# Shaping a nanobody against a bacterial nucleotidyl transferase domain

Our target was a bacterial protein containing a polymerase nucleotidyl transferase domain, and our binder was a nanobody of 116 residues, numbered sequentially along its chain.

Here is the target: MAQEAGTTPTLAVVLGRLRAHAGELRARGIASLSVFGSVARGDARPGSDVDLLADLDPAAHLSLVGLSSLRAELSDLLGAPADLVERGALRPGVREAAEREAVRAW

And here is the starting design: QVQLVESGGGLVQPRGSLRLSCAASGFTFRIKVMSWYRQAPGKEREMVSTISLQLGDTNYSDSVKGRFTISRDNAKNTVYLHMNSLKPEDTAVYYCNADSIRDNPWGQGTQVTVSS

Here is the predicted structure of the unmutated complex.
């Protein structure tokens, strides 16, 4: 059987898990959240990271520690490493490429 | 633009079955994911099931796992929700949603009523 680290994250499973916890994740300051990268393209492999594109609520009290905690919580929720990226932190060309393939959780 | 039309709702007895359909038309080649949501009176709309059009992978909310099955007919641009072992708490308006790159259209909804 595949090992725990070998589980392949897939788009419907990732979206379903995110949406099941949307209320509490929004309350944590995630105003919008999308899946991009290999999961969104359908070419993720066992052990792939889940790339997440977020808009953070500026009124939220998210520190660097809070963001690190949020990434850990998302990784636990998804059963795979979560790579949470704020939209504004991406270079414009990279941001546009991510947005072209992104699928919104909310 | 994409348009979605739900159908198949109705009145059904407890432990009964029903099949919902969601037909997509328009620029359907941009759709990556289709989902079913439901909204009971006085409650917020909640996710029921999701299917990816790329790999066909699926997800279900805990409340419907083992009872509902989502499937897709790519040739017809149609997604189905097969509902079995229906309970009164499944009573709701069921909505289809498509997740495309820049457009997340909803259908008009179809009423499912499970008599108690």
């Amino acid at each position: 059987m595949a090992q725990e680290a070998g589980t392949t994250p897939t788009l419907a499973v990732v979206l379903g898990r995110l949406r099941a916890h949307a209320g509490e994740l929004r309350a944590r300051g995630i105003a919008s959240l999308s899946v991009f990268g290999s999961v969104a393209r359908g070419d993720a492999r066992p052990g792939s990271d889940v790339d997440l594109l977020a808009d953070l609520d500026p009124a939220a009290h998210l520190s660097l520690v809070g963001l690190s905690s949020l990434r850990a919580e998302l990784s636990d929720l998804l059963g795979a490493p979560a790579d949470l990226v704020e939209r504004g932190a991406l270079r414009p060309g990279v941001r546009e490429a991510a947005e072209r393939e992104a699928v919104r959780a909310w | 633009q994409v348009q979605l039309v739900e159908s198949g709702g109705g009145l059904v007895q407890p432990r009964g079955s029903l099949r919902l359909s969601c037909a997509a038309s328009g620029f359907t080649f941009r759709i990556k994911v289709m989902s079913w949501y439901r909204q009971a009176p006085g409650k917020e709309r909640e996710m029921v099931s999701t299917i990816s059009l790329q790999l066909g992978d699926t997800n279900y909310s805990d409340s419907v796992k083992g009872r509902f099955t989502i499937s897709r007919d790519n040739a017809k641009n149609t997604v189905y929700l097969h509902m079995n072992s229906l309970k009164p708490e499944d009573t709701a308006v069921y909505y289809c949603n498509a997740d495309s790159i820049r457009d997340n259209p909803w259908g008009q909804g179809t009423q499912v009523t499970v008599s108690s």

The site combined a target helix carrying Leu11, Ala12 and Arg19, the region from Ala40 to Gly42, and the stretch from Glu99 to Arg104. Every structure and outcome here was a model prediction, and experiments might tell a different story.

A script chose the substitutions, all in the binder. Each trial was built on the best design so far, which we will call the reference, and compared with it.

## 1. Ser52 to Phe

Note that Ser52 to Phe was expected to weaken the complex greatly. In CDR2, the serine had only grazed the target's Leu11 and Ala12, and with phenylalanine the model found no reliable binding arrangement. A light contact need not mean spare room, and the ring may simply not have fitted.

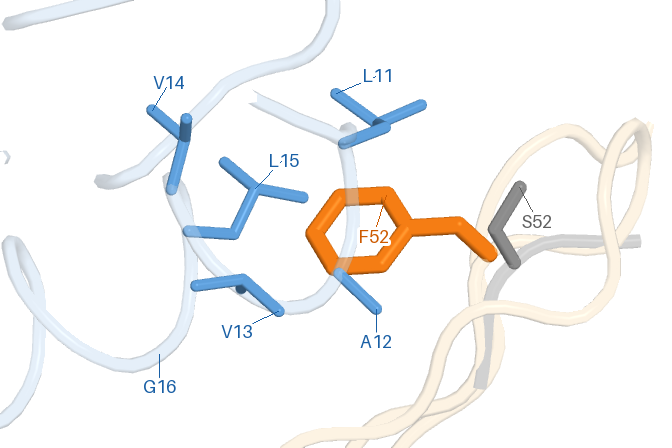
Ser52 to Phe, laid onto the reference pose near target Leu11 and Ala12, with the old side chain gray, the new one orange and target residues blue. Only one of the repeated predictions is pictured each time, with dashes for its possible hydrogen bonds; the text counts only contacts that most of the models share.

## 2. Ser100 to Arg

From what the model said, Ser100 to Arg likely had little effect on binding. Neither side chain at this CDR3 position kept a lasting contact with the target, which may explain the tolerance. The binder's neighboring Asp99 stopped packing on target Val103, at no evident cost. We kept the starting design.

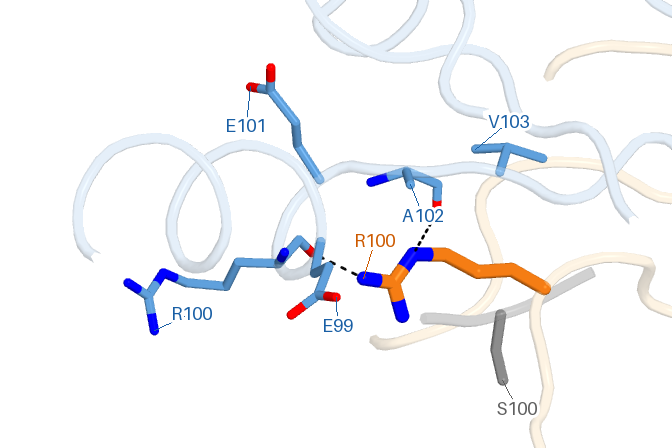
Ser100 to Arg in the binder, beside target residues Glu99 to Val103.

## 3. Ser52 to Ile

For the Ser52 to Ile variant, predicted affinity fell sharply. The serine's faint touch on target Leu11 and Ala12 gave way to an uncertain placement of the whole binder. Isoleucine might seem a natural partner for these nonpolar residues, but its branched bulk probably needed more space than was available.

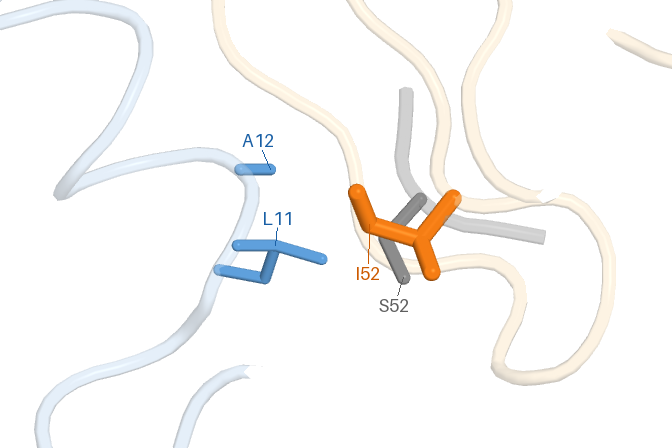
Ser52 to Ile, with target Leu11 and Ala12.

## 4. Asp57 to Ser

The Asp57 to Ser variant was predicted to bind far less tightly than the reference. This CDR2 aspartate had packed on target Thr10 and Ala12, and hydrogen-bonded to Thr10 and the backbone of Leu11 and Ala12. Serine left no dependable complex.

Look at where those residues sit: at the start of a helix, where backbone NH groups lack their usual partners. A carboxylate can cap such an end, and the shorter, neutral serine presumably could not take over.

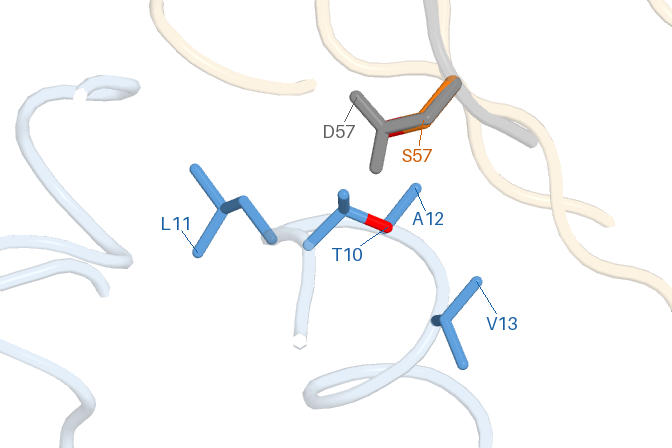
Asp57 to Ser, laid onto the reference pose by target Thr10 to Val13.

## 5. Val33 to Phe, Asp57 to Gln and Ile101 to Met

When Val33 to Phe, Asp57 to Gln and Ile101 to Met were introduced together, predicted binding declined steeply. Val33, in CDR1, had rested against target Leu11 and Leu15, Asp57 had held the helix end, and Ile101, in CDR3, had brushed target Arg100. The variant could not be placed with confidence. Crowding at 33 and the lost carboxylate were both plausible causes, but we could not separate the substitutions.

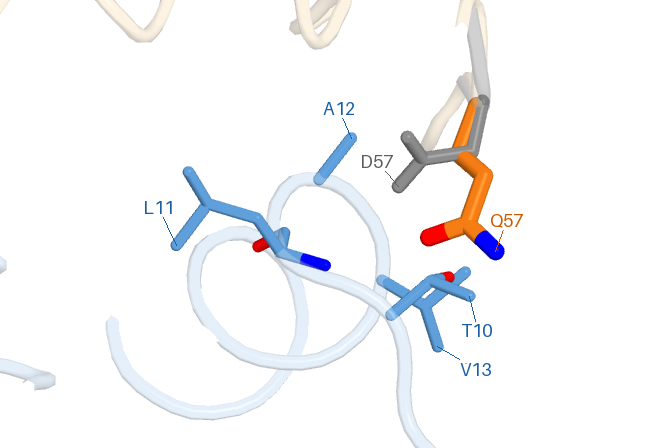
Asp57 to Gln, laid onto the reference pose by target Thr10 to Val13.

## 6. Lys32 to Val

The complex bearing Lys32 to Val was likely much looser than the reference complex. From CDR1, the lysine had packed on target Val103 and hydrogen-bonded to the backbone of Glu101. With valine, no convincing arrangement emerged. It has neither the long hydrocarbon stem nor the charged tip, and either loss could have mattered.

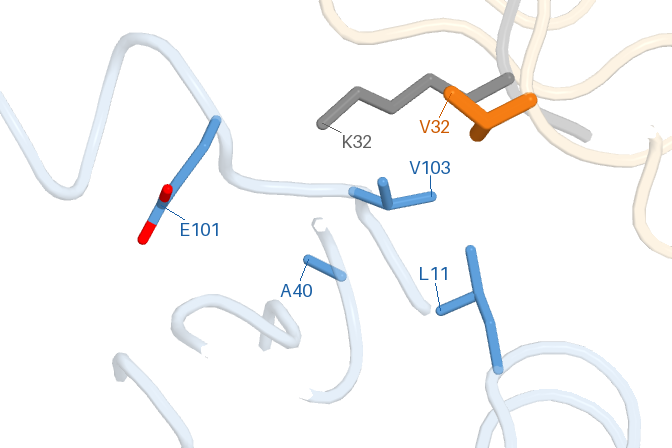
Lys32 to Val, with target Leu11, Ala40, Glu101 and Val103.

## 7. Asp57 to Pro

Asp57 to Pro was expected to leave a far weaker complex. The aspartate's bonds to target Thr10, Leu11 and Ala12 had no clear successors, since the model could not settle the binder on the target. Proline's side chain cannot accept hydrogen bonds, and its ring may also have strained CDR2.

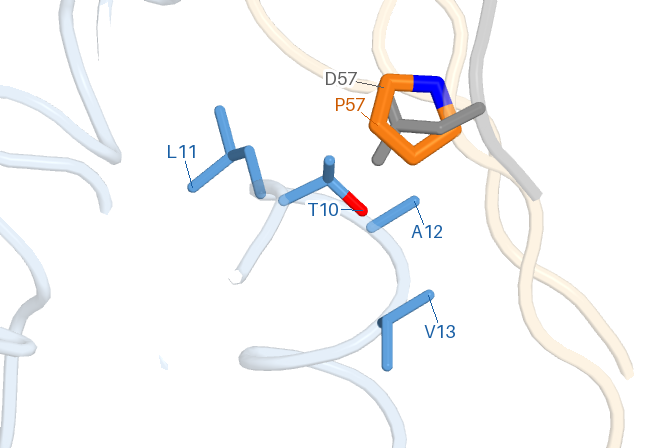
Asp57 to Pro, laid onto the reference pose by target Thr10 to Val13.

## 8. Gln54 to Asn

According to the model, Gln54 to Asn likely diminished binding severely. This CDR2 glutamine had hydrogen-bonded to the backbone of target Ala40 and Arg41, whereas the asparagine variant had no trustworthy docking position. The amide was still there, only one carbon closer to the binder, so reach was probably the issue.

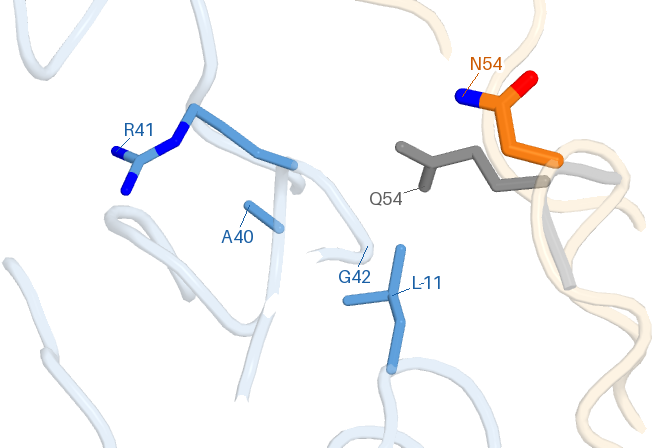
Gln54 to Asn, laid onto the reference pose near target Ala40, Arg41 and Gly42.

## 9. Ser52 to Arg

For Ser52 to Arg, computed affinity dropped far below that of the reference. Serine had sat lightly by target Leu11 and Ala12, and arginine yielded no well-defined complex. Flexibility evidently did not make up for its size, again suggesting a cramped position.

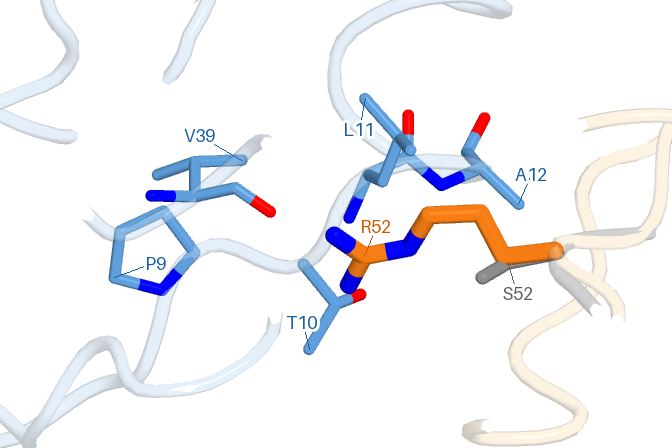
Ser52 to Arg, laid onto the reference pose near target Pro9 to Ala12 and Val39.

## 10. Val33 to Lys, Thr50 to Phe and Asn59 to Glu

The variant combining Val33 to Lys, Thr50 to Phe and Asn59 to Glu was predicted to bind much less tightly. All the original residues had lain against the target helix: Val33 on Leu11 and Leu15, and, from CDR2, Thr50 on Ala12 and Asn59 on Val13 and Gly16. The new binder's position was unresolved. Charges and a large ring probably suited this mostly nonpolar face poorly, though no single substitution could be blamed.

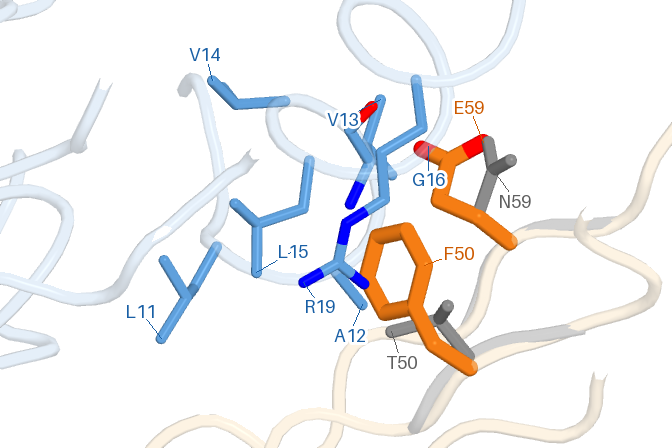
Asn59 to Glu and Thr50 to Phe, laid onto the reference pose along target Leu11 to Gly16 and Arg19.

## 11. Ser52 to Asp

When Ser52 to Asp was introduced, modelled binding declined heavily. Once more, a slight contact with target Leu11 and Ala12 was replaced by no reliable arrangement. Aromatic, aliphatic, positive and negative replacements had now fared alike. All were larger than serine, making lack of room the simplest inference.

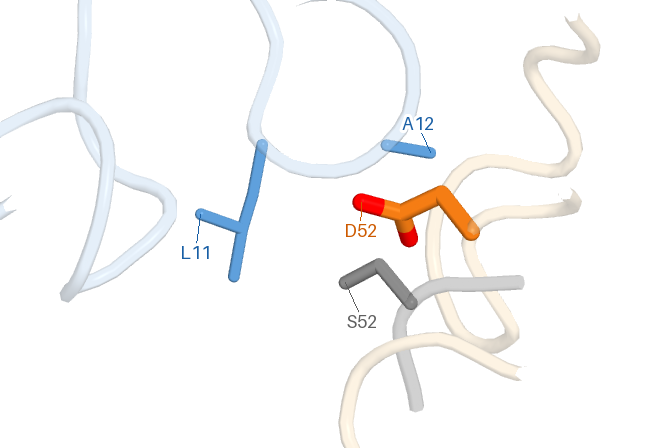
Ser52 to Asp, with target Leu11 and Ala12.

## 12. Leu55 to Met, Asn59 to Ser and Ser100 to Arg

The complex bearing Leu55 to Met, Asn59 to Ser and Ser100 to Arg was likely tighter, and this design became the reference. In CDR2, Met55 kept leucine's packing on target Gly42 and also reached Thr10. Ser59 exchanged asparagine's packing on Val13 and Gly16 for a hydrogen bond to the Ala12 backbone. The binder's Arg100, previously without steady contact, just skimmed the target's Arg100, Ala102 and Arg104.

Elsewhere, the binder's Thr50 gained a hydrogen bond to target Arg19, Asp99 formed a backbone-to-backbone bond with Arg104, and Ile101 packed on Ala102. Its Met47, Gln54 and Asp99 lost contacts with target Gly16, Ala40 and Val103, respectively. Since Ser100 to Arg alone had changed little, the CDR2 substitutions may have contributed more, but neither was tested alone.

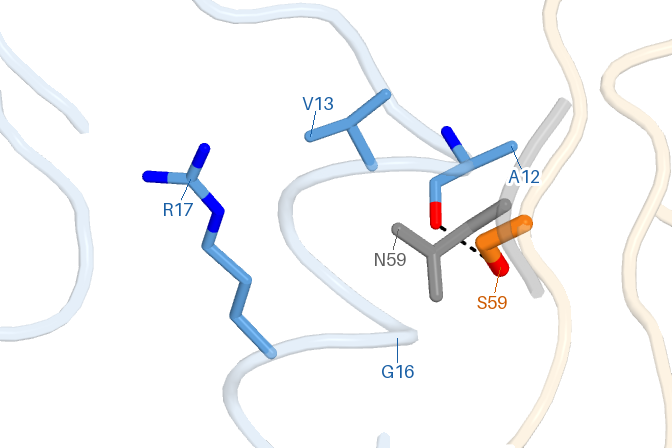
Asn59 to Ser, with target Ala12, Val13, Gly16 and Arg17.

## 13. Val33 to Leu

Note that Val33 to Leu was expected to weaken the complex substantially. In the new reference, valine nestled against target Leu11, Leu15 and Val103, but with leucine the model lost confidence in the complex. Both are hydrophobic, so shape was the likely problem: a snug patch may not take even one extra carbon.

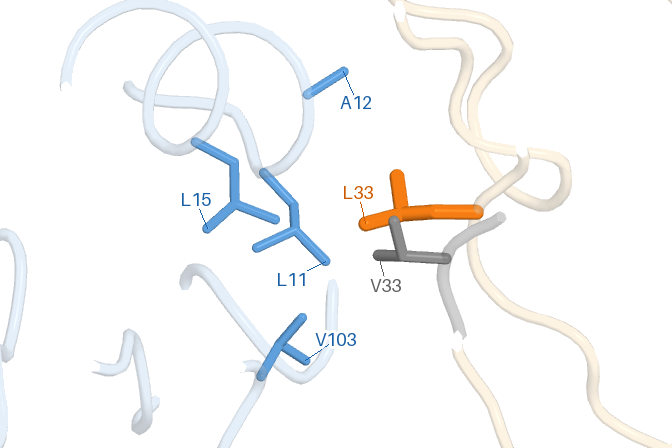
Val33 to Leu, with target Leu11, Ala12, Leu15 and Val103.

## 14. Asp57 to Ser

From what the model said, Asp57 to Ser likely diminished binding drastically in this background too. Aspartate still engaged target Thr10 and the backbone of Leu11 and Ala12, and serine again gave no credible placement. The contacts gained in trial 12 apparently could not compensate.

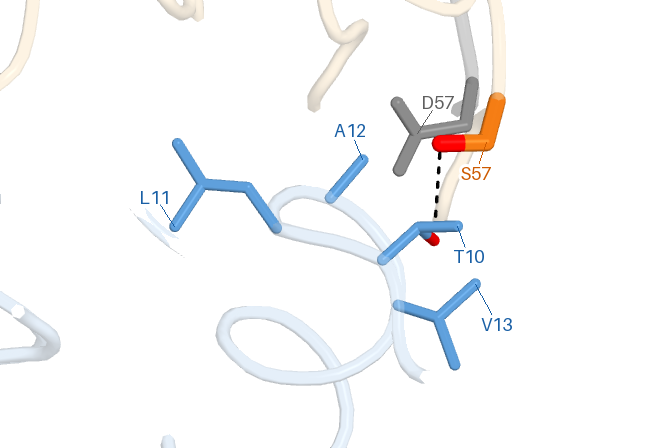
Asp57 to Ser, with target Thr10 to Val13.

## 15. Asp57 to Ile

For the Asp57 to Ile variant, predicted affinity fell a long way, and the binding arrangement became uncertain. Isoleucine could in principle pack on target Thr10 and Ala12 as aspartate had, but it could not supply the hydrogen bonds. Like every other replacement here, it lacked the carboxylate that seemed to suit the helix end.

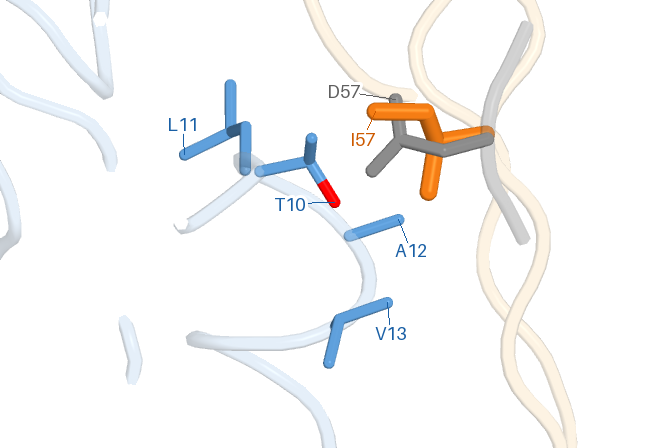
Asp57 to Ile, laid onto the reference pose by target Thr10 to Val13.

## 16. Ile51 to Met

The Ile51 to Met variant was predicted to bind more tightly, and we carried it forward. Both side chains at this CDR2 position made only glancing contact with target Ala12, so the effect was probably indirect, perhaps a resettling of the loop. The binder's Lys32 and Gln54 gained hydrogen bonds to the backbone of target Ala40, and Met47 returned to Gly16. Meanwhile, Ser59 lost its bond to target Ala12, and Asp99 its bond to Arg104.

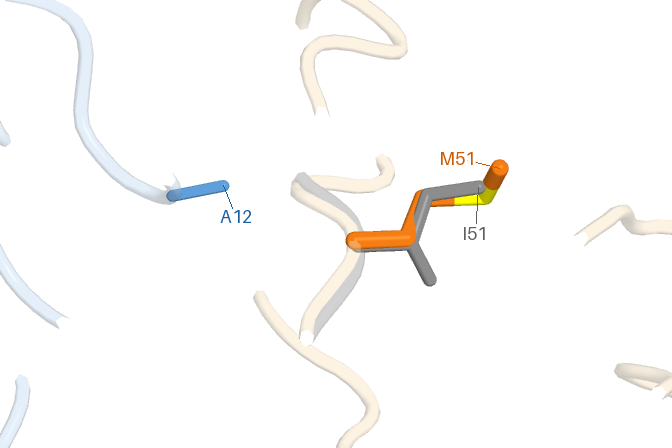
Ile51 to Met, with target Ala12.

## 17. Asn104 to Glu

When Asn104 to Glu was introduced, predicted binding improved, giving us a new reference. Neither residue at this CDR3 position touched the target consistently. The binder's Ser59 and Asp99 recovered their bonds to the backbones of target Ala12 and Arg104. Lys32 traded its hydrogen bonds to target Ala40 and Glu101 for packing on Glu101, and Val33 left Leu15. These mixed shifts did not clearly explain the gain.

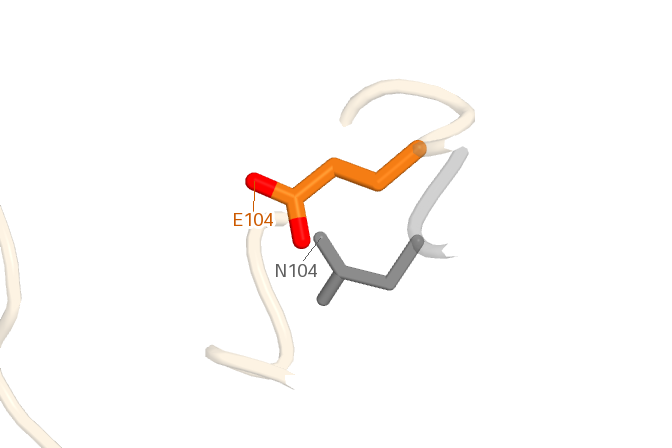
Asn104 to Glu, with no target residue close enough to be drawn.

## 18. Asp99 to Ala

The complex bearing Asp99 to Ala was likely looser, so we kept the reference. Alanine preserved the backbone-to-backbone bond with target Arg104 but gave up the salt bridge to Arg19, the probable cause. The binder's Ile101 also came away from target Glu99 and Ala102, and Lys32 went from packing on Glu101 to bonding with its backbone. Renewed packing of Val33 on target Leu15 and Met47 on Gly16 apparently fell short of repaying the losses.

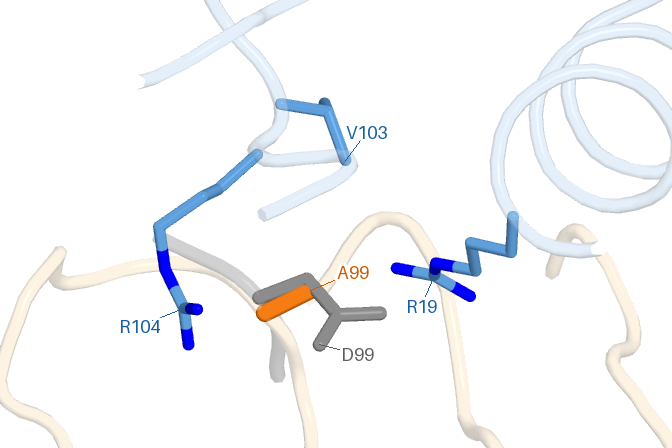
Asp99 to Ala, with target Arg19, Val103 and Arg104.

## What this target wants from a binder

The best design overall came from trial 17. It carried Ile51 to Met, Leu55 to Met, Asn59 to Ser, Ser100 to Arg and Asn104 to Glu, and it was predicted to bind far better than the start, with a confidently modelled interface.

Here is its sequence: QVQLVESGGGLVQPRGSLRLSCAASGFTFRIKVMSWYRQAPGKEREMVSTMSLQMGDTSYSDSVKGRFTISRDNAKNTVYLHMNSLKPEDTAVYYCNADRIRDEPWGQGTQVTVSS

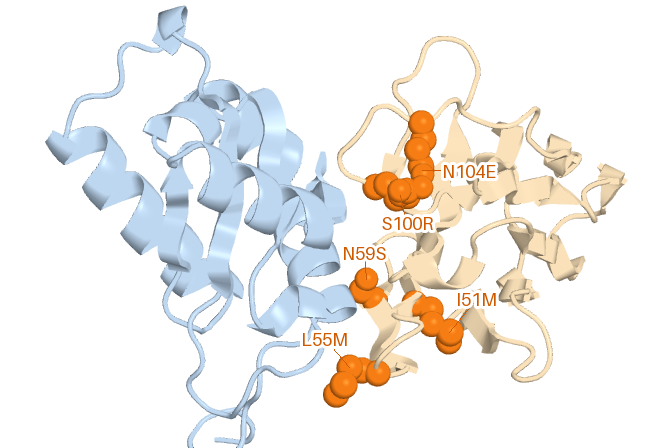
The final complex, with the target pale blue, the binder pale orange and side chains that differ from the start as orange spheres.

The predictions favored aspartate at binder position 57, apparently capping the target helix at Leu11 and Ala12. They favored another at 99, pairing with target Arg19, which also hydrogen-bonded to the binder's Thr50 and framework Tyr37. Long side chains suited positions 32 and 54: lysine lying on target Glu101 and Val103, and glutamine reaching the Ala40 backbone. Compact ones suited the helix face, with valine at 33 and serine at 52.

The predicted gains came around that core, from Met55 by target Gly42 and Ser59 by Ala12, introduced together with Arg100, and from Met51 and Glu104, which made little or no direct contact. What the predictions advised against was enlarging 33 or 52, shortening 32 or 54, and giving up either aspartate.